Q: What chemical problem does this site pose for an antibody?

A: The target, a carboxypeptidase family protein from Pedobacter, mixes a hydrophobic patch with exposed arginines, lysines and strand backbone. A binder has to cover the patch while finding partners for the charges and hydrogen-bonding groups around it.

Q: The target sequence is: MKKLSIQFLAAVGLMAGLFAFQSAKDGAIQGTVVPAEGASVVMAISGRDTVRAEINTGAFMLSKVKPGTYTVWFKGIAPYKDTSVEAVAVVEGSTTDVGAVKLLQ

The starting Fv is: VH: EVQLVESGGGLVQPGRSLRLSCAASGFDIDLYEVHWVRQAPGKGLEWVSGIFAMTGKTGYADSVKGRFTISRDNAKNSLYLQMNSLRAEDTALYYCAKVLVSGGRDTGAMDVWGQGTMVTVSS VL: DIQMTQSPSSVSASVGDRVTITCRATQGVGDYLAWYQQKPGKAPKLLIYAIDNLQSGVPSRFSGSGSGTDFTLTISSLQPEDFATYYCQQSYTNTFTFGGGTKVEIK

Modelled complex:
């Protein structure tokens, strides 16, 4: 929504700014995997657009994701198989949370 | 130290088959795009085939479609190109190449190349 | 398939000259456009990815520009080691294509 300027850092002043809703062109995807050590990499895929991250302690964040509809793939660590979440919508300036993804064996 | 090493090239008669191998080290082959690119002697670069990371989706140049098959073996961390019904115009140095990931994004640009394996198709 | 038309096919230039190589696609390729340098007997070397991003270790005299269907590689001050053939490449679809190449010769 609203944001403030740098000159406010040393003082308690009024804050008004247009950066909370001056949305970035990109969005983000976050979530967790269950069990936490069951997958090593997450990838969001829409056509040729692919964004990936390593999964650390079961949590992940995919940043700077172009708006669109994605399949989110998880690279399983044995005995867990690769898993996917379909139809994940990404909107400008928002983080889509896919929740806790239960990995398949 | 990311490396790719091609093998399996040689001299072969038209109509015969050959299988090329590309051994990857320093990265997991199923997590990156890896492609075959060829170069006929004295000619430019020609993309041949590619396999995409997680989906395993494949692409082929029109000139090889129906004759060549790309595959990978994740346990051996290797990429293969099965080349059937070879023709004289398939004579080339065959490279495998890994796509650069920058900022978590597949760029489609190939940053690591092998030294290539030569295929000569001659009657 | 997206065809990539590269021009000129060759250029002779002196050390210190500015060299411009163009690449035209038959349809828009977004930012899936790369440039390569190849010297005789060597594998191609990535110079530029995503239109204008300089690959690590590539001298700053190389730059890329363009959008849509029209792209340019510029060498701001040609050096003797820049004698090579240059290729553009699109990766917008599942069928990649290269330009025909531009051979740069040093006078």
């Amino acid at each position: 929504m609203k944001k403030l300027s740098i000159q406010f850092l040393a003082a308690v002043g009024l804050m008004a700014g247009l950066f909370a809703f001056q949305s970035a062109k990109d969005g983000a995807i976050q979530g967790t995997v269950v069990p936490a050590e069951g997958a090593s990499v997450v990838m969001a895929i829409s056509g040729r657009d692919t964004v990936r991250a390593e999964i650390n302690t079961g949590a992940f964040m995919l940043s700077k994701v172009k708006p669109g509809t994605y399949t989110v793939w998880f690279k399983g660590i044995a005995p867990y198989k690769d898993t996917s979440v379909e139809a994940v919508a990404v909107v400008e300036g928002s983080t889509t949370d896919v929740g806790a993804v239960k990995l398949l064996q | 130290e990311v490396q790719l090493v091609e093998s399996g090239g040689g001299l072969v008669q038209p109509g015969r088959s050959l299988r090329l191998s590309c051994a990857a080290s320093g990265f997991d082959i199923d997590l990156y795009e890896v492609h075959w690119v060829r170069q006929a002697p004295g000619k430019g670069l020609e993309w041949v085939s590619g396999i995409f990371a997680m989906t395993g989706k494949t692409g082929y140049a029109d000139s090889v479609k129906g004759r060549f098959t790309i595959s990978r073996d994740n346990a051996k961390n290797s990429l293969y190109l099965q080349m059937n019904s070879l023709r004289a115009e398939d004579t080339a140095l065959y490279y495998c190449a890994k796509v650069l990931v920058s900022g978590g994004r597949d760029t489609g640009a190939m940053d690591v190349w092998g030294q290539g394996t030569m295929v000569t198709v001659s009657s | 398939d997206i065809q990539m038309t590269q021009s000129p096919s060759s250029v002779s230039a002196s050390v210190g000259d500015r060299v411009t190589i163009t690449c035209r696609a038959t349809q828009g390729v977004g930012d899936y456009l790369a440039w390569y340098q190849q010297k005789p007997g060597k594998a191609p070397k990535l110079l530029i990815y995503a239109i204008d991003n300089l690959q690590s270790g590539v001298p700053s005299r190389f730059s890329g520009s363009g959008s849509g269907t029209d792209f340019t590689l510029t060498i701001s001050s040609l050096q003797p080691e820049d004698f090579a053939t240059y290729y553009c490449q699109q990766s917008y679809t599942n069928t990649f294509t290269f330009g025909g190449g531009t051979k740069v010769e040093i006078k």

How should I read what follows?

A: All structures and outcomes here are computed predictions, with nothing measured at the bench. HC and LC mark the binder's heavy and light chains, and unmarked residues are the target's. Numbering is sequential along each chain, without an antibody scheme. Each mutant is built on the best design so far, the working design, and compared with it.

Q: How does HC p.Val34Thr/p.Arg105Leu stack up against the starting design?

A: Roughly level in the prediction, so neither mutation is kept. HC Arg105 hydrogen-bonds to the Lys64 backbone but sits near the like charge of Lys66. Leucine gives up both and rests against Val51, possibly an even trade. HC position 34 makes no stable contact either way.

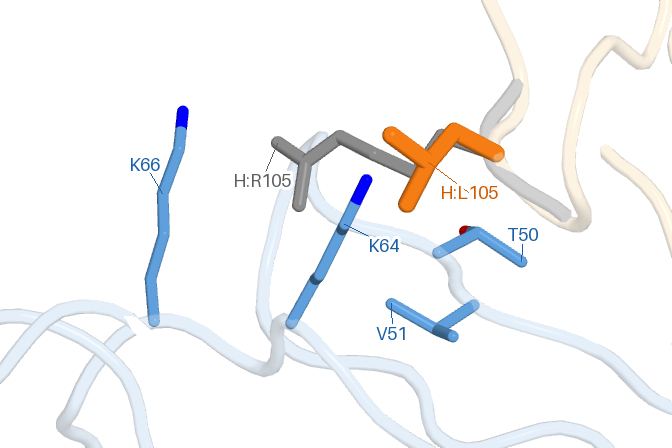
HC p.Arg105Leu is shown with the old side chain gray, the new one orange, and target Thr50, Val51, Lys64 and Lys66 blue. These views use one predicted model apiece and draw its polar contacts as dashes; a bond that most other predictions lack is treated as absent in the text.

Q: How would LC p.Tyr32His change the interaction?

A: It is predicted to make little difference, and tyrosine stays. Histidine preserves the packing against Arg48 and the hydrogen bond to Asp49. It loses the bond to the Arg48 backbone, which suggests that this bond is dispensable.

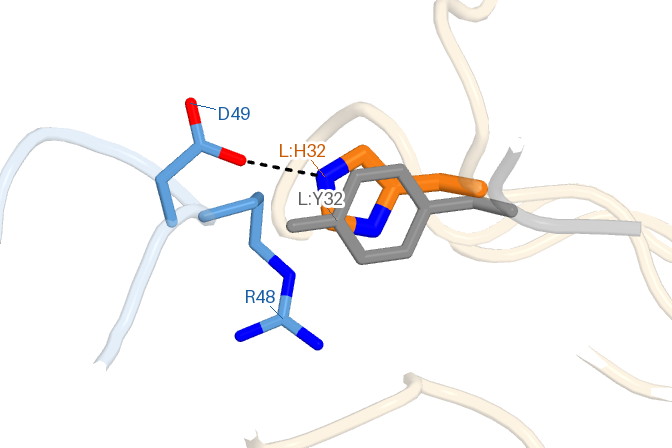
LC p.Tyr32His is shown with target Arg48 and Asp49.

Q: Is LC p.Tyr32Phe/p.Tyr92Gly a favourable change?

A: Yes, it is predicted to be favourable, and this becomes the working design. LC Phe32 still lies against Arg48 but, lacking the hydroxyl, bonds to neither Asp49 nor the Arg48 backbone. LC position 92 only grazes Arg48 before and after. The ring seems to matter more than its hydroxyl at LC position 32, though neither mutation can be credited alone.

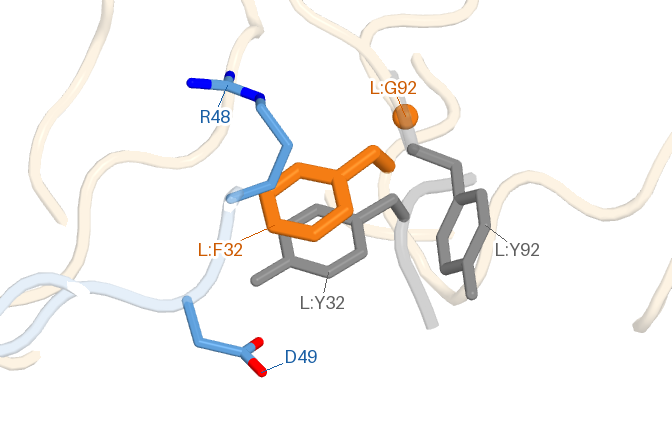
LC p.Tyr32Phe/p.Tyr92Gly is shown with target Arg48 and Asp49.

Q: Does LC p.Gly92Arg make a better or a worse binder?

A: Neither: modelled binding stays comparable, and glycine remains. Despite its length and charge, the new arginine only brushes Arg48, so it probably adds little to the interface.

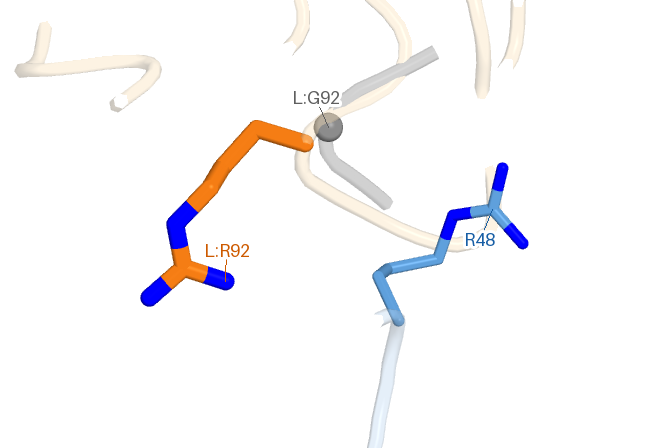
LC p.Gly92Arg is shown beside target Arg48.

Q: How does HC p.Gly104Phe/LC p.Gly92Thr change binding?

A: It sharply erodes predicted binding and is dropped. HC position 104 keeps its backbone-to-backbone hydrogen bond with Arg52, and the new ring adds packing against that residue. LC Thr92 hardly reaches Arg48. These contacts do not explain the loss, and either mutation could be responsible.

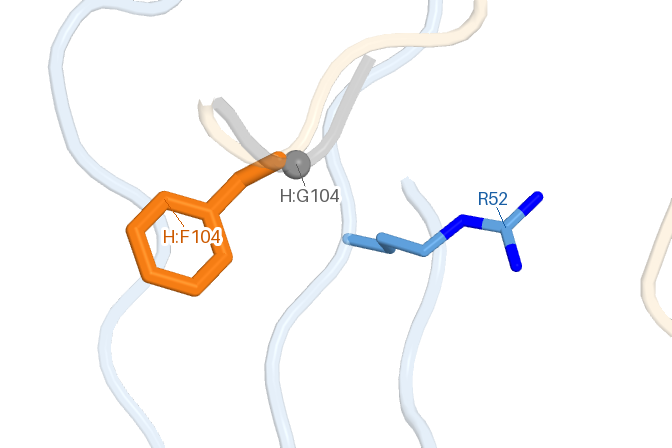
HC p.Gly104Phe is shown beside target Arg52.

Q: Does HC p.Glu33Asp leave affinity intact?

A: Predicted affinity actually increases, and the mutation is carried forward. Glutamate forms a salt bridge with Arg48, whereas aspartate, one methylene shorter, scarcely touches it. Elsewhere, HC Arg105 gains a hydrogen bond to the Ser63 backbone and HC Met54 packs against Asp82, although HC Asp30 now lies near that same acid. The shorter side chain may let the loops settle better overall.

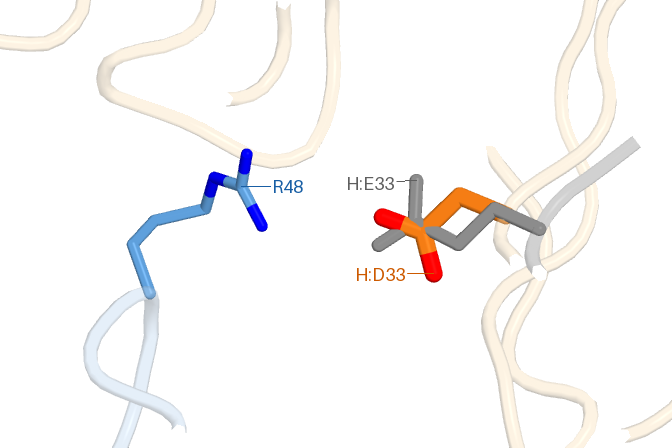
HC p.Glu33Asp is shown beside target Arg48.

Q: Where does HC p.Lys57Arg stand against the working design?

A: About level in computed binding, so lysine stays. This CDR-H2 lysine has no lasting target contact, and arginine keeps the charge while only skimming Gly47.

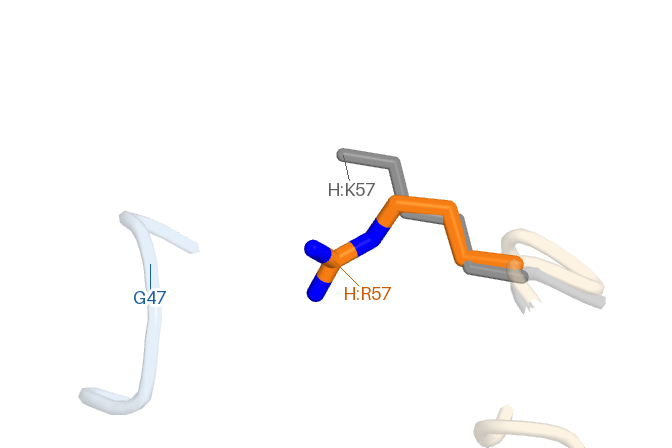
HC p.Lys57Arg is shown near target Gly47.

Q: What would HC p.Met54Val do to the interaction?

A: It is predicted to weaken it, so methionine is retained. Methionine reaches from CDR-H2 across Met43, Trp73, Lys75 and Asp82. Valine keeps the first two and adds Ile45, but misses Lys75 and Asp82. HC Ala53 also loses Met43 and HC Thr55 loses Trp73, though HC Leu31 picks up the latter. A long, flexible side chain seems to fit this patch better than a short, branched one.

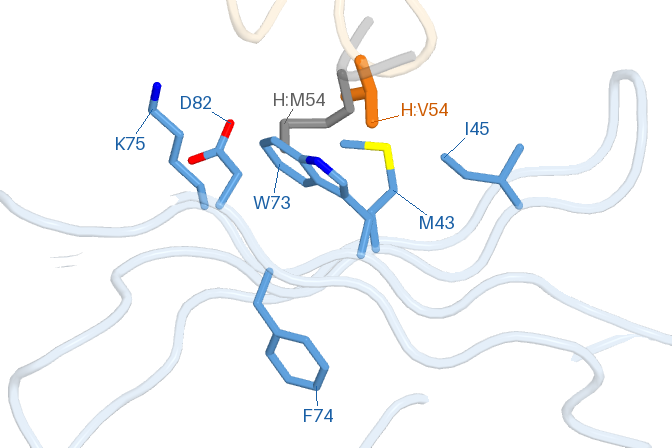
HC p.Met54Val is shown with target Met43, Ile45, Trp73, Phe74, Lys75 and Asp82.

Q: Is LC p.Asp52Ser favourable for binding?

A: It is predicted to be neutral and is not adopted. It removes a negative charge from CDR-L2, but neither side chain engages the target consistently.

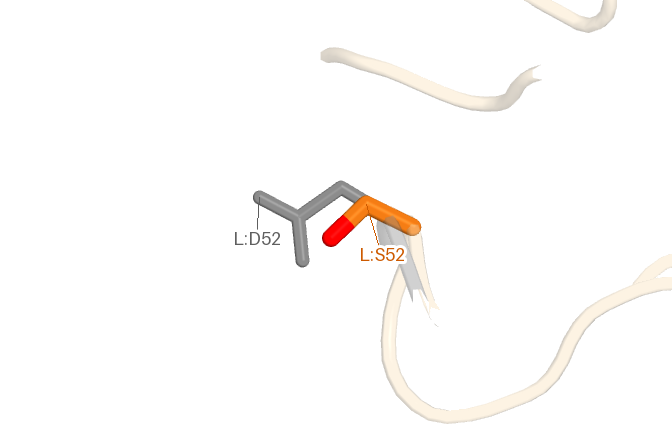
LC p.Asp52Ser is shown with no target residue close enough to draw.

Q: Is the binder better or worse with LC p.Gly30Ser?

A: It is expected to bind comparably, so glycine stays. Serine adds a small polar group to CDR-L1 but, like glycine, finds no regular partner on the target.

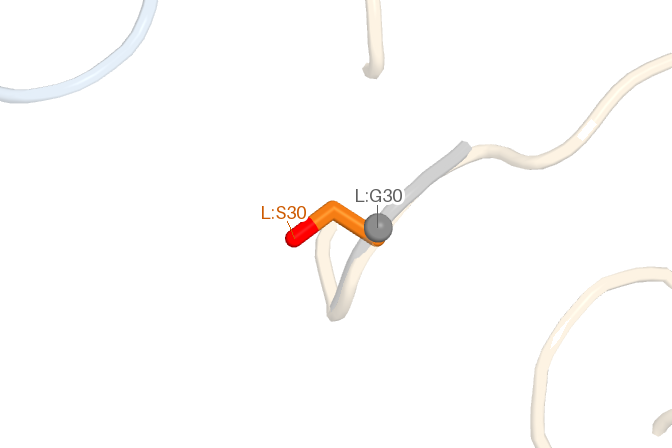
LC p.Gly30Ser is shown with no target residue in drawing range.

Q: How does HC p.Val99Thr change binding?

A: It boosts predicted binding and joins the working design. Threonine swaps a methyl for a hydroxyl within much the same shape, and neither residue makes a stable target contact. However, HC Asp33 now forms a salt bridge with Arg48. The benefit is plausibly indirect, with this CDR-H3 position helping to arrange its neighbours.

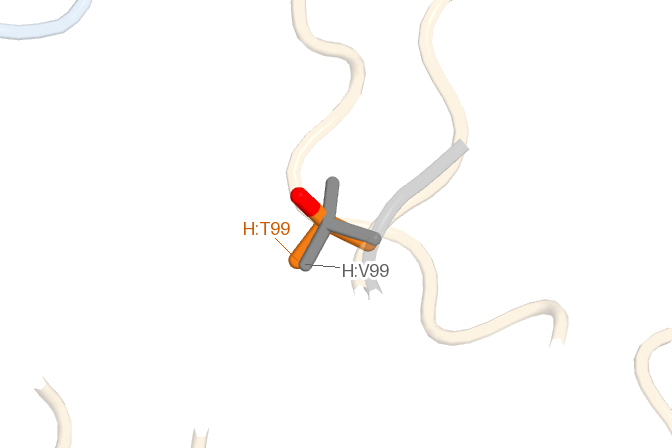
HC p.Val99Thr is shown with no target residue near enough to include.

Q: Does affinity hold with HC p.Tyr32Phe/p.Gly104His?

A: Yes, predicted affinity is intact, but without a gain the pair is left out. HC position 32 only grazes Arg52 with either ring. HC His104 keeps the backbone pairing with Arg52 and adds another hydrogen bond to its backbone, while HC Arg105 loses its Val51 and Ser63 contacts, perhaps cancelling the benefit. HC position 104 evidently need not be glycine.

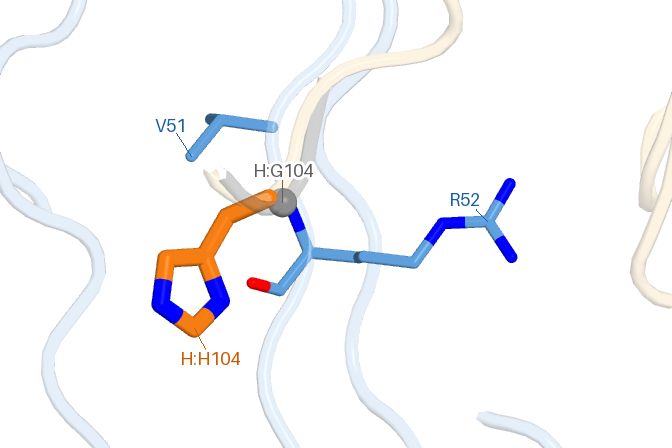
HC p.Gly104His is shown with target Val51 and Arg52.

Q: How does HC p.Arg105Asn/LC p.Ser91Tyr compare with the working design?

A: It falls far behind in predicted binding and is discarded. HC Arg105 lies against Val51 and Lys64 and bonds to the backbones of Ser63 and Lys64, whereas asparagine merely brushes Thr50 and Val51. LC Tyr91 keeps the backbone hydrogen bond to Arg48, but HC Asp106 loses its Arg48 salt bridge and its bond to Thr50. Since leucine is tolerated at HC position 105 in an earlier design, losing arginine may not be the whole cause. The bulky tyrosine could also disturb the residues around Arg48.

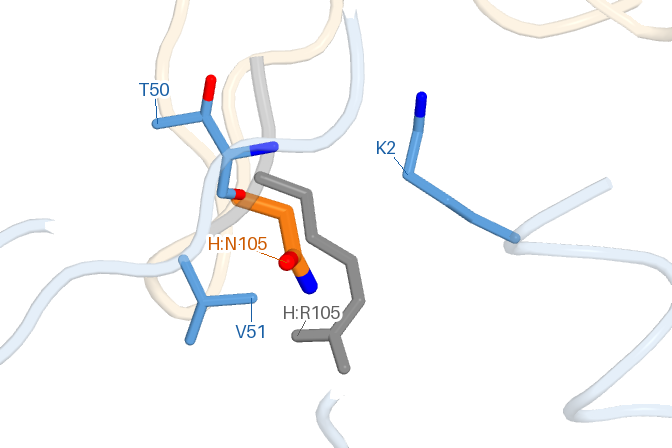
HC p.Arg105Asn is shown with target Lys2, Thr50 and Val51, with the old binder laid onto the new pose.

Q: How would HC p.Leu31Ile alter the interaction?

A: It would weaken it, by prediction, so leucine stays. Both isomers contact Lys75 and hydrogen-bond through their backbone to Arg52, while elsewhere HC Arg105 loses its packing against Val51. Branching nearer the backbone may suit this loop less well, but the local contacts reveal no cause.

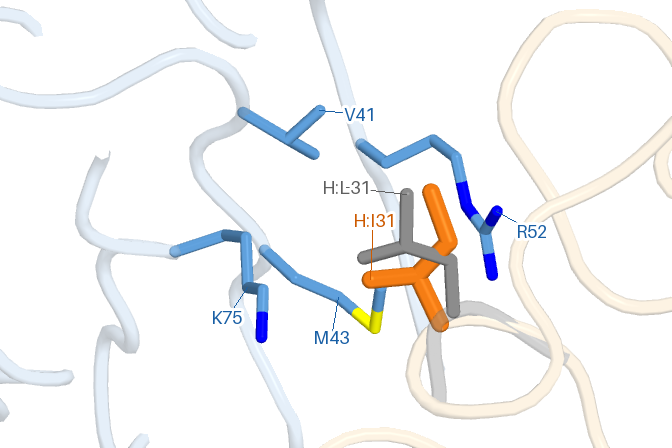
HC p.Leu31Ile is shown with target Val41, Met43, Arg52 and Lys75.

Q: Is HC p.Tyr32Thr/LC p.Thr93Tyr a favourable change?

A: No, it is computed to be unfavourable and is set aside. Before and after, HC position 32 only skims Arg52 and LC position 93 only skims Arg48, so the contacts leave this unexplained. The HC ring might support its loop, which fits the tolerance of phenylalanine, but the LC mutation could equally be responsible.

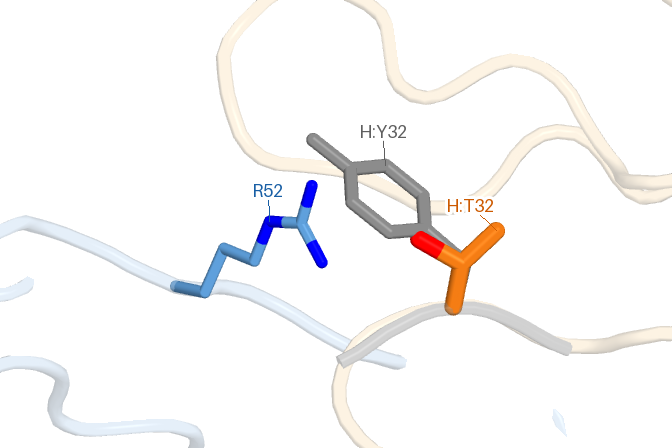
HC p.Tyr32Thr is shown beside target Arg52.

Q: Does HC p.Asp106Gly/p.Gly108Trp give a better or a worse binder?

A: A far worse one in the prediction, and it is not kept. HC Asp106 forms a salt bridge with Arg48 and both packs against and hydrogen-bonds to Thr50, while HC Gly108 lightly touches Arg48. The mutant cannot be placed reliably on the target, so its contacts are unknown. Removing the acid, adding a large indole near Arg48, or both could account for the loss.

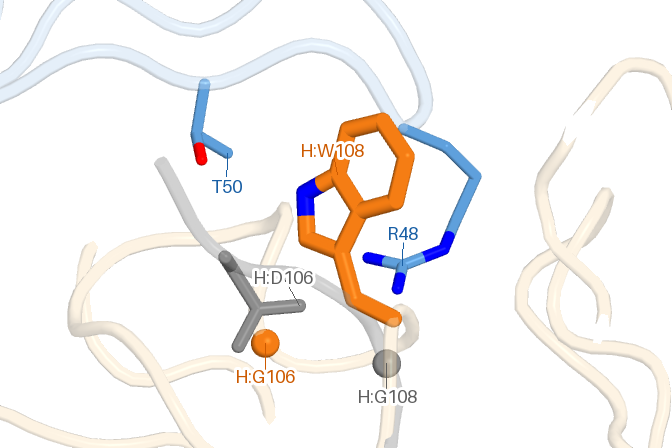
HC p.Asp106Gly/p.Gly108Trp is shown with target Arg48 and Thr50, with the mutant laid onto the earlier design's pose.

Q: Which design is best overall?

A: The one carrying HC p.Glu33Asp/p.Val99Thr and LC p.Tyr32Phe/p.Tyr92Gly. It is predicted to bind far better than the start, and its interface is modelled with confidence. Its sequence is: VH: EVQLVESGGGLVQPGRSLRLSCAASGFDIDLYDVHWVRQAPGKGLEWVSGIFAMTGKTGYADSVKGRFTISRDNAKNSLYLQMNSLRAEDTALYYCAKTLVSGGRDTGAMDVWGQGTMVTVSS VL: DIQMTQSPSSVSASVGDRVTITCRATQGVGDFLAWYQQKPGKAPKLLIYAIDNLQSGVPSRFSGSGSGTDFTLTISSLQPEDFATYYCQQSGTNTFTFGGGTKVEIK

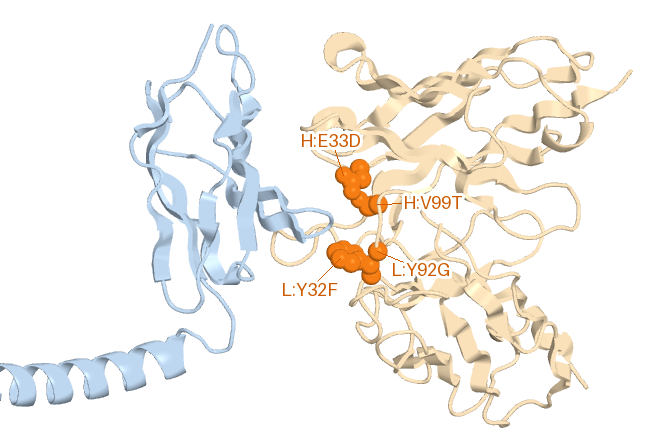
The final complex is shown with the target pale blue, the binder pale orange, and side chains that differ from the start as orange spheres.

Q: What does this target want from a binder?

A: The predictions favour surrounding Arg48 with acids and aromatic rings. HC Asp33 and HC Asp106 supply salt bridges, LC Phe32 and LC Phe96 supply packing, and LC Ser91 adds a backbone hydrogen bond. HC Thr99 appears to help indirectly.

On the hydrophobic patch, they favour the long HC Met54 across Met43 and Trp73, flanked by the small HC Ala53 and HC Thr55, with HC Asp30 and HC Leu31 against Lys75. CDR-H3 follows the strands: the backbones of HC Gly104 and HC Asp106 bond to Arg52 and Thr50, HC Val101 rests on Arg52, and HC Arg105 reaches the backbone of Ser63 and Lys64.

They disfavour valine at HC position 54 and isoleucine at HC position 31. The largest predicted losses all involve a bulky aromatic replacing a small residue, at HC position 104 or 108 or LC position 91. Each comes with a second mutation, so those rings call for caution without being established as the cause.